# Binder positions against an alpha/beta hydrolase from Kitasatospora, swap by swap

The target is an alpha/beta hydrolase from an unclassified Kitasatospora; the sequence may be one domain of it.

Target sequence: MVLVPDWRSDREDGGRAELLASLVFARRNAAAYGGDPKRFVLAGWSLGGREAVAVATHPDTPAELRPTAAVGIASAYGRPAATTGDSPLDLLTAGPCPVPIRLVLGTADEVVPASLTRELHAAVPTAELLELATDHAGVVMTSYNSEVGRCLPATDPATLAAGRQTAAALARAAGIW

Starting binder, a 63-residue minibinder: MPAKRKTYRFPGSDLVLRVISDSDDEEEEEEEEDDDEFEEFEFFLYELVKKDKITIVIFLISN

Predicted complex (target, then binder):
Amino acid sequence: MVLVPDWRSDREDGGRAELLASLVFARRNAAAYGGDPKRFVLAGWSLGGREAVAVATHPDTPAELRPTAAVGIASAYGRPAATTGDSPLDLLTAGPCPVPIRLVLGTADEVVPASLTRELHAAVPTAELLELATDHAGVVMTSYNSEVGRCLPATDPATLAAGRQTAAALARAAGIW
Amino acid sequence: MPAKRKTYRFPGSDLVLRVISDSDDEEEEEEEEDDDEFEEFEFFLYELVKKDKITIVIFLISN
Repeated sequence: MVLVPDWRSDREDGGRAELLASLVFARRNAAAYGGDPKRFVLAGWSLGGREAVAVATHPDTPAELRPTAAVGIASAYGRPAATTGDSPLDLLTAGPCPVPIRLVLGTADEVVPASLTRELHAAVPTAELLELATDHAGVVMTSYNSEVGRCLPATDPATLAAGRQTAAALARAAGIW
Repeated sequence: MPAKRKTYRFPGSDLVLRVISDSDDEEEEEEEEDDDEFEEFEFFLYELVKKDKITIVIFLISN
């Protein structure tokens, strides 16, 4: 089961209530869609990566809702998350990491520099780091098409191969490979 | 094999959840689908949904 919430950060609480409601839904419904409700991954790409790691590792996240692992994809962690009010980098530098973290970066990423993911990895050296030879869009099997003025599914074989490694990292975080 | 999308709307909230599942069940009528959100991620979401017994909540909005 893969849940894709249309979470919004412009809420009074930074989207925290809606994010937590998504976790409640995942635990209640995973079995109906062939998932394991006791083994679930909270992941995010770009801005969503900060939120996913922040909620998964924050001390105020309810223990019954805490995911079993987190995956941050092409993100920056040194700024406060909208859903928690705290920088995941700051908290993880100062205290323990309560769940396994996996990190994915694109070495050609010009939107979120790879150094920002490496910065979090330095604070959490037990986190698994995956470095992909692709850009910000390519880490999730997409590419920007300037002719249509939006992102589309990637067609380049190297980009597709790189983004499959991101998908494999999410599966490994769930304890399935 | 095509991934199937279902939409859940929470009462008293603007929250919408898109459930991506691998379905080959013949349904006489699709429940709710008319939704182009996250189409750019089609191949990525398909790679994720192919994994048996995986449960993922993923935020794909870059804002």

Both the structures and the verdicts on binding below come from computation, read off predicted complexes and how good their interfaces looked, and nothing was measured.

## The C-terminal tail and the loop after the helix

Trial 1 was p.Ile61Val, in the tail just after the binder's last strand. My comment on this one: it seems not to matter for predicted binding. Ile61 had rested on the target's Asp6. Val61 sat against the target's Trp7 and Leu47 instead, with backbone pairing to Leu47. Both side chains are greasy and similar in size, which probably explains the small effect. The starting design stayed the running best.

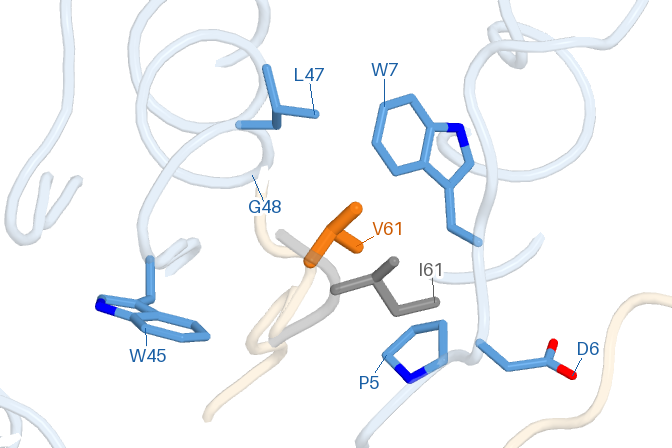
Close-up of p.Ile61Val, with the old side chain in gray, the new one in orange and target residues including Asp6, Trp7 and Leu47 in blue. In every panel, a dashed line is a polar contact in that particular model; the text follows the consensus of the predictions, so the two can differ.

Trial 2 was p.Lys53Ser, in the loop between the helix and strand 3. With the swap in place, the binder was predicted to underperform the running best. Lys53 had only grazed the target's Gly34, Gly35 and Asp36, and the serine version gave no complex reliable enough to read contacts from. Such thin contacts don't explain the drop. Lys53 stayed.

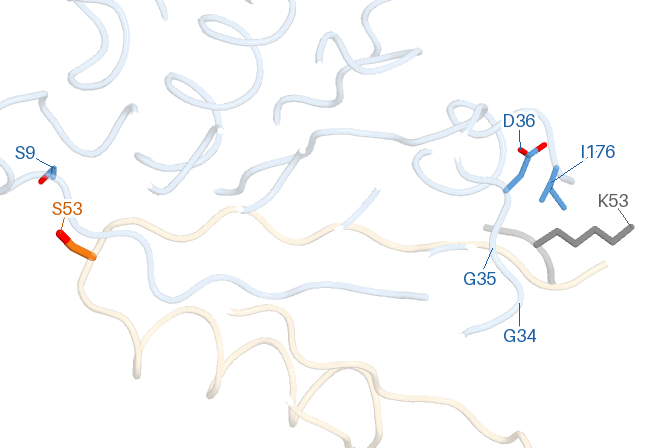
Close-up of p.Lys53Ser, the variant laid onto the earlier design's pose, near the target's Gly34, Gly35 and Asp36.

## Helix position 44 and strand 3

Trial 3 was p.Phe44Glu, on the helix. The calculations indicated that it favored complex formation with the target. Phe44 had lain against the target's Val140, Met141, Thr166 and Ala167. Glu44 kept Met141 and formed a salt bridge with the target's Arg164. The likely reason is that pairing of opposite charges. Elsewhere, the binder's Glu37 moved away from the target's Asp6, a like charge, and onto Thr142, Cys151 and Leu152. Glu44 was carried forward in the new running best.

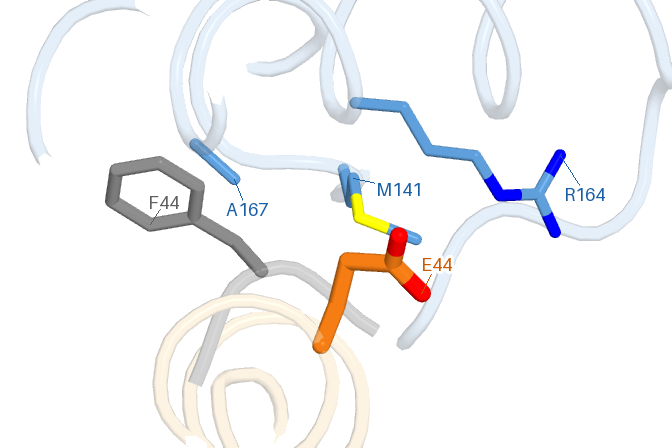
Close-up of p.Phe44Glu, the old binder laid onto the new pose, with the target's Met141, Arg164 and Ala167.

Trial 4 was the pair p.Asp36Phe/p.Ile56Gln. For predicted binding to the target, it was harmful, and by a wide margin. Asp36, in the loop before the helix, had made only slight contact with the target's Pro153. Ile56, in strand 3, had paired through its backbone with the target's Met1 and Leu3 and covered Leu170. The double variant gave no trustworthy pose. Polar glutamine probably suits that greasy spot poorly, but the two swaps can't be separated. Neither was kept.

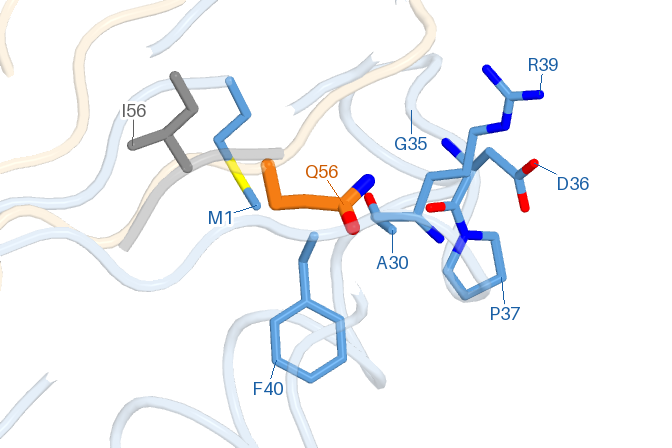
Close-up of p.Ile56Gln, with target residues including Met1, Gly35, Asp36 and Phe40.

## Strand 2 and the helix beside it

Trial 5 was p.Ile20Val, in strand 2. The Val20 form was predicted to grip the target just as tightly. Before and after, residue 20 paired backbone to backbone with the target's Val2 and packed against it. Valine is a slightly smaller greasy side chain, so a small effect is plausible. Nearby, the binder's Leu15 gained the target's Ala21 while Phe10 lost it. Ile20 remained.

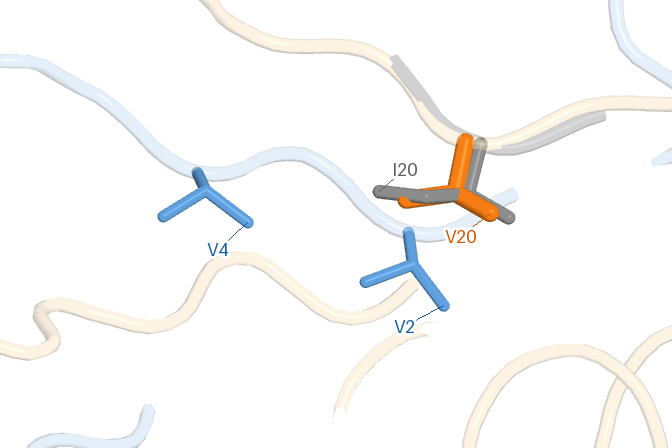
Close-up of p.Ile20Val beside the target's Val2 and Val4.

Trial 6 was p.Arg18Pro, also in strand 2. From what the model says, it likely diminishes binding severely. Arg18 had paired through its backbone with the target's Val4 and rested its side chain there too. With proline, no dependable complex came out. Proline generally fits badly into paired strands, which is the probable cause. Arg18 stayed.

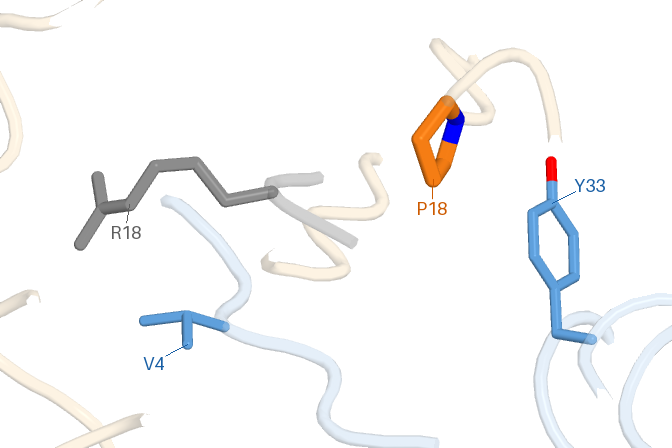
Close-up of p.Arg18Pro, the variant laid onto the earlier design's pose, near the target's Val4 and Tyr33.

Trial 7 was p.Glu42Lys, on the helix. Comment on this one: it seems not to matter for predicted binding, even though it reverses a charge. Both Glu42 and Lys42 leaned on the target's Val4. Valine is uncharged, so the sign of the charge probably counts for little there. A few neighboring contacts traded places, with the binder's Leu48 gaining the target's Ala171 and Phe41 losing Leu170. The running best kept Glu42.

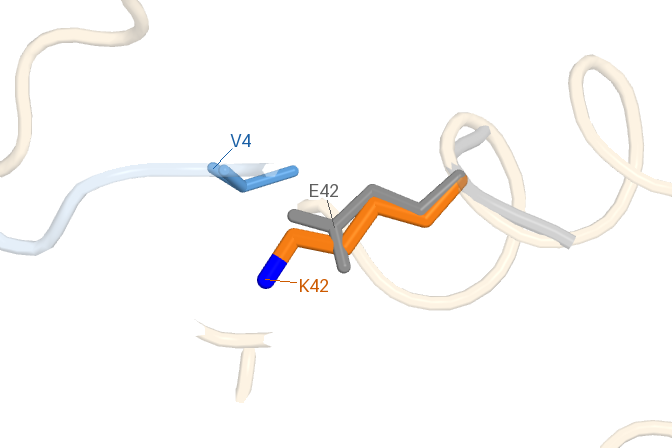
Close-up of p.Glu42Lys beside the target's Val4.

Trial 8 was p.Phe41Ser, one residue earlier on the helix. With serine in place, the binder was predicted to fall far behind the running best. Phe41 had filled a surface made by the target's Val140, Met141, Thr166, Ala167 and Leu170. The serine version had no reliable pose. A small polar side chain probably can't replace that much greasy contact. Phe41 stayed.

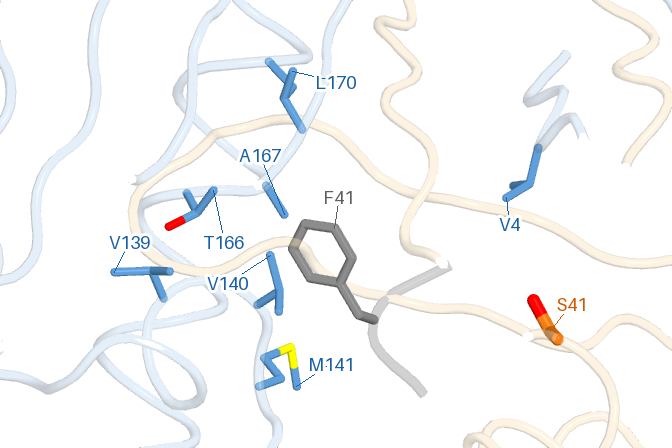
Close-up of p.Phe41Ser, the variant laid onto the earlier design's pose, with target residues including Val140, Met141, Ala167 and Leu170.

Trial 9 was p.Arg18Lys, back in strand 2. The calculations indicated that it was neutral toward complex formation with the target. Lys18 kept both the backbone pairing with the target's Val4 and the packing against it. Arginine and lysine are both long and positively charged, so the similar result is unsurprising. Arg18 stayed in the running best.

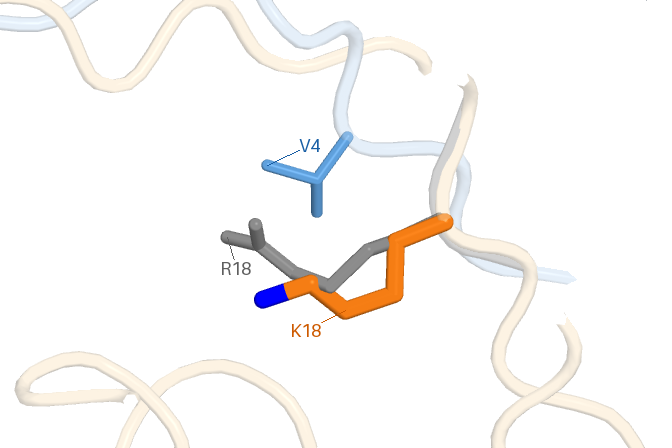
Close-up of p.Arg18Lys beside the target's Val4.

## The helix end, the tail and the loop before the helix

Trial 10 was p.Asp52Glu, at the end of the helix. For predicted binding, it was inconsequential. Asp52 had made a hydrogen bond from its backbone to the target's Arg39, whereas Glu52 formed a salt bridge with that arginine. One polar contact probably stood in for the other. The binder's Leu48 and Ile54 also gained the target's Ala171, without a predicted benefit overall. Asp52 was retained.

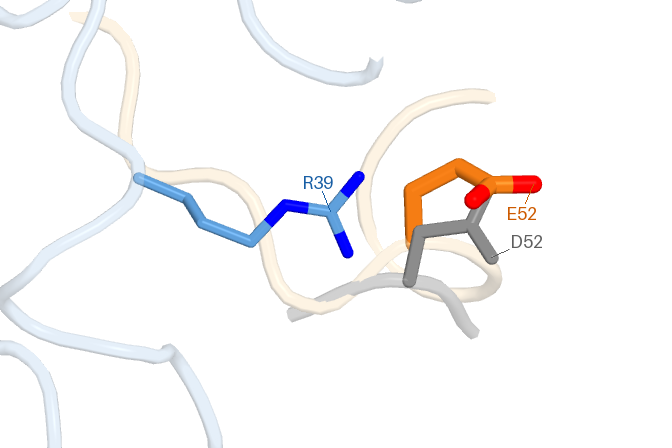
Close-up of p.Asp52Glu beside the target's Arg39.

Trial 11 was p.Ile61Phe, in the tail again. The Phe61 form was predicted to grip the target just as tightly. In this running best, Ile61 touched the target's Trp7 and Leu47 and paired through its backbone with Leu47 and Gly48. Phe61 did all of the same. The spot seems to accept a larger greasy side chain. Ile61 stayed.

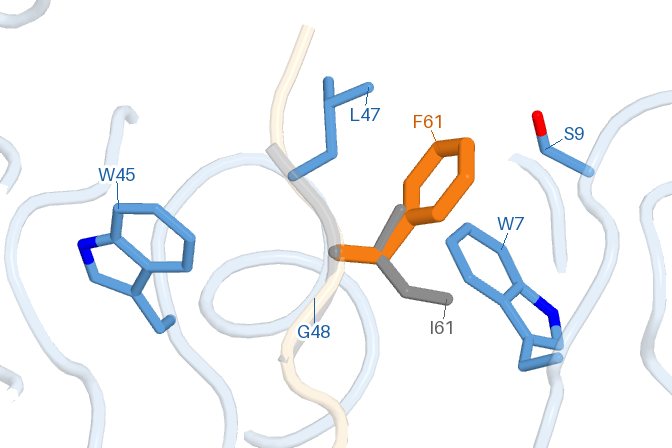
Close-up of p.Ile61Phe, with target residues including Trp7, Leu47 and Gly48.

Trial 12 was the pair p.Asp36Tyr/p.Glu37His, in the loop leading into the helix. From what the model says, it likely diminishes binding. Residue 36 went from a slight touch on the target's Pro153 to an equally slight one on Val4. Glu37 had rested on the target's Thr142, Cys151 and Leu152; His37 kept the last two and added Arg150 and Pro153. Meanwhile, the binder's Glu40, Phe41 and Tyr46 each lost a contact. None of this clearly explains the drop, or says which swap caused it. Neither was kept.

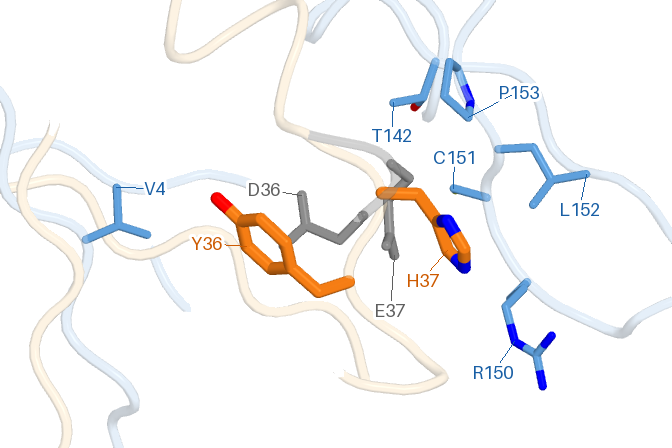
Close-up of p.Asp36Tyr/p.Glu37His, with target residues including Val4, Arg150, Cys151 and Pro153.

Trial 13 was the pair p.Glu42Asp/p.Glu44Leu, on the helix. Comment on this one: it seems to hurt predicted binding badly. Asp42 had no lasting contact with the target. Leu44 packed against the target's Val140, Thr166 and Ala167, but the salt bridge with Arg164 was gone, and the whole pose shifted. Losing that charge pairing is a likely contributor, though the swaps came together. Both glutamates stayed.

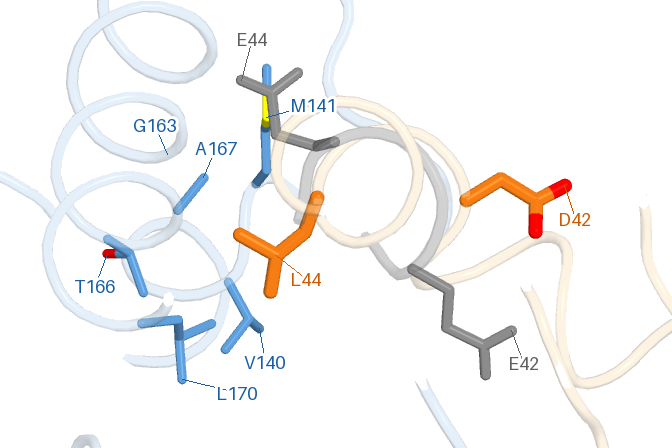
Close-up of p.Glu42Asp/p.Glu44Leu, the old binder laid onto the new pose, with target residues including Val140, Met141, Thr166 and Ala167.

## The loop at 15, the helix edge and strand 2

Trial 14 was the pair p.Leu15His/p.Ile61Val. With both in place, the binder was predicted to outbind the running best. Leu15, in the loop before strand 2, had only packed against the target's Glu18. His15 kept that and added hydrogen bonds to Asp6, Ser22 and the backbone of Glu18. Val61 held on to Trp7 and the backbone pairing with Leu47. Polar histidine suits these polar neighbors, and Val61 alone was neutral in the starting design, which points toward His15 without proving it. Both swaps were carried forward.

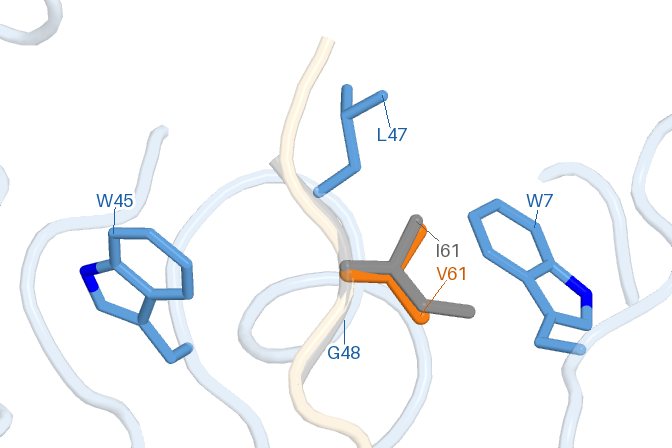
Close-up of p.Ile61Val from the paired swap, with the target's Trp7, Trp45, Leu47 and Gly48.

Trial 15 was p.Val49Asp, on the helix. The calculations indicated that it disfavored complex formation with the target. Val49 had packed against the target's Ala171. Asp49 gave that up for a hydrogen bond to the backbone of Met1. Putting a charge where a greasy contact had been is the probable cost. Val49 stayed.

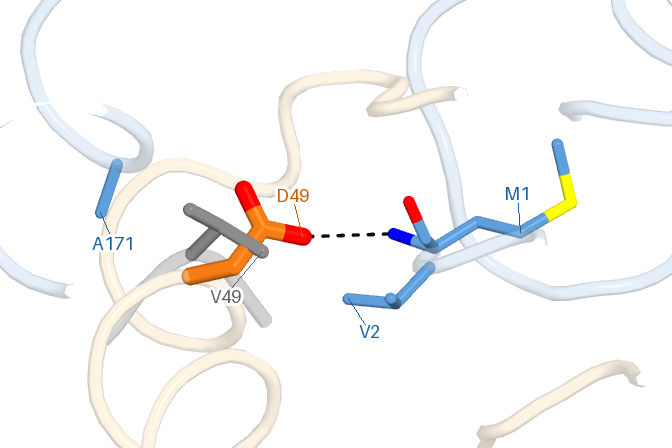
Close-up of p.Val49Asp, with the target's Met1, Val2 and Ala171.

Trial 16 was p.Glu37Arg, in the loop before the helix. For predicted binding, it was inconsequential. Arg37 kept the target's Cys151, lost Thr142 and Leu152, and came near Arg150, a like charge. That looks unfavorable on paper, and the contacts don't show what made up for it. Glu37 remained.

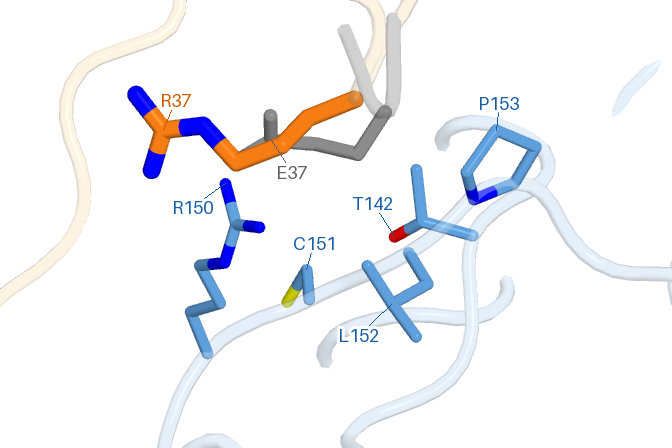
Close-up of p.Glu37Arg, with target residues including Thr142, Arg150, Cys151 and Leu152.

Trial 17 was p.Ile20Val, the strand 2 swap seen earlier, now alongside His15 and Val61. This time the Val20 form was predicted to grip the target more tightly. Its own pairing and packing with the target's Val2 were unchanged. Nearby, the binder's Asp14 gained a backbone hydrogen bond to the target's Arg8, while Val19 lost Met1. The contacts don't really explain why the result differed from before. Val20 was carried forward.

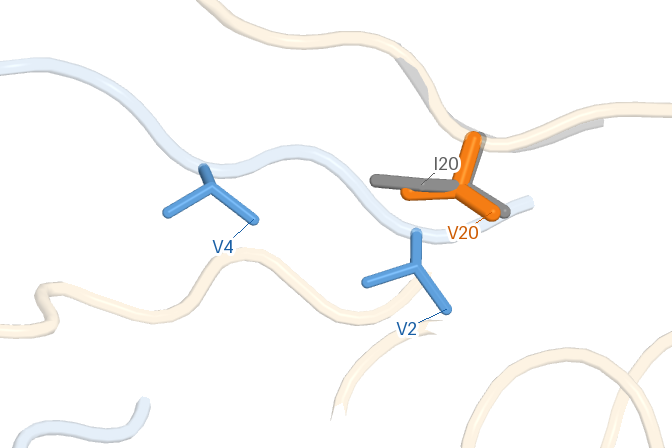
Close-up of p.Ile20Val beside the target's Val2 and Val4.

The overall best is therefore the trial 17 design, with Glu44, His15, Val61 and Val20. It was predicted to be far better than the start.

Final binder: MPAKRKTYRFPGSDHVLRVVSDSDDEEEEEEEEDDDEFEEFEFELYELVKKDKITIVIFLVSN

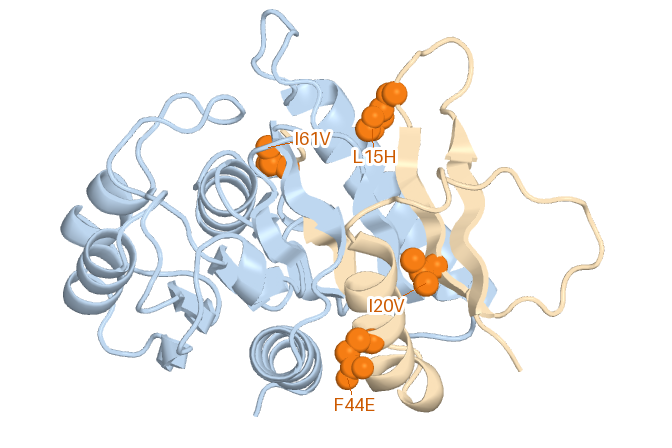
The whole final complex, with the target in pale blue, the binder in pale orange and the side chains that differ from the start as orange spheres.

## What this target wants from a binder

The predictions favor two binder strands paired with the target's edges: strand 2 along Val2, Val4 and Asp6, and strand 3 between Met1/Leu3 and Val41/Ala43/Trp45. Keep proline out of position 18; arginine and lysine both serve there. Position 20 accepts isoleucine or valine, with valine favored only in the later design.

On the helix, position 41 wants a large greasy side chain and position 49 a greasy one; serine and aspartate, respectively, were predicted to cost binding. Position 44 favors glutamate, facing the target's Arg164. Phenylalanine ranked lower there, and leucine did much worse, though alongside a second swap. Position 42 tolerates either charge.

Histidine at 15 looks promising beside Asp6, Glu18 and Ser22, but it was only tried together with Val61. Position 61 takes valine, isoleucine or phenylalanine about equally well. Keep lysine at 53 rather than serine, even though the reason is unclear. Be wary of swaps at 36, since both were predicted to hurt, though each came with a partner. Position 37 tolerated arginine. At 56, isoleucine is the safer choice, as glutamine appeared only in a failed pair.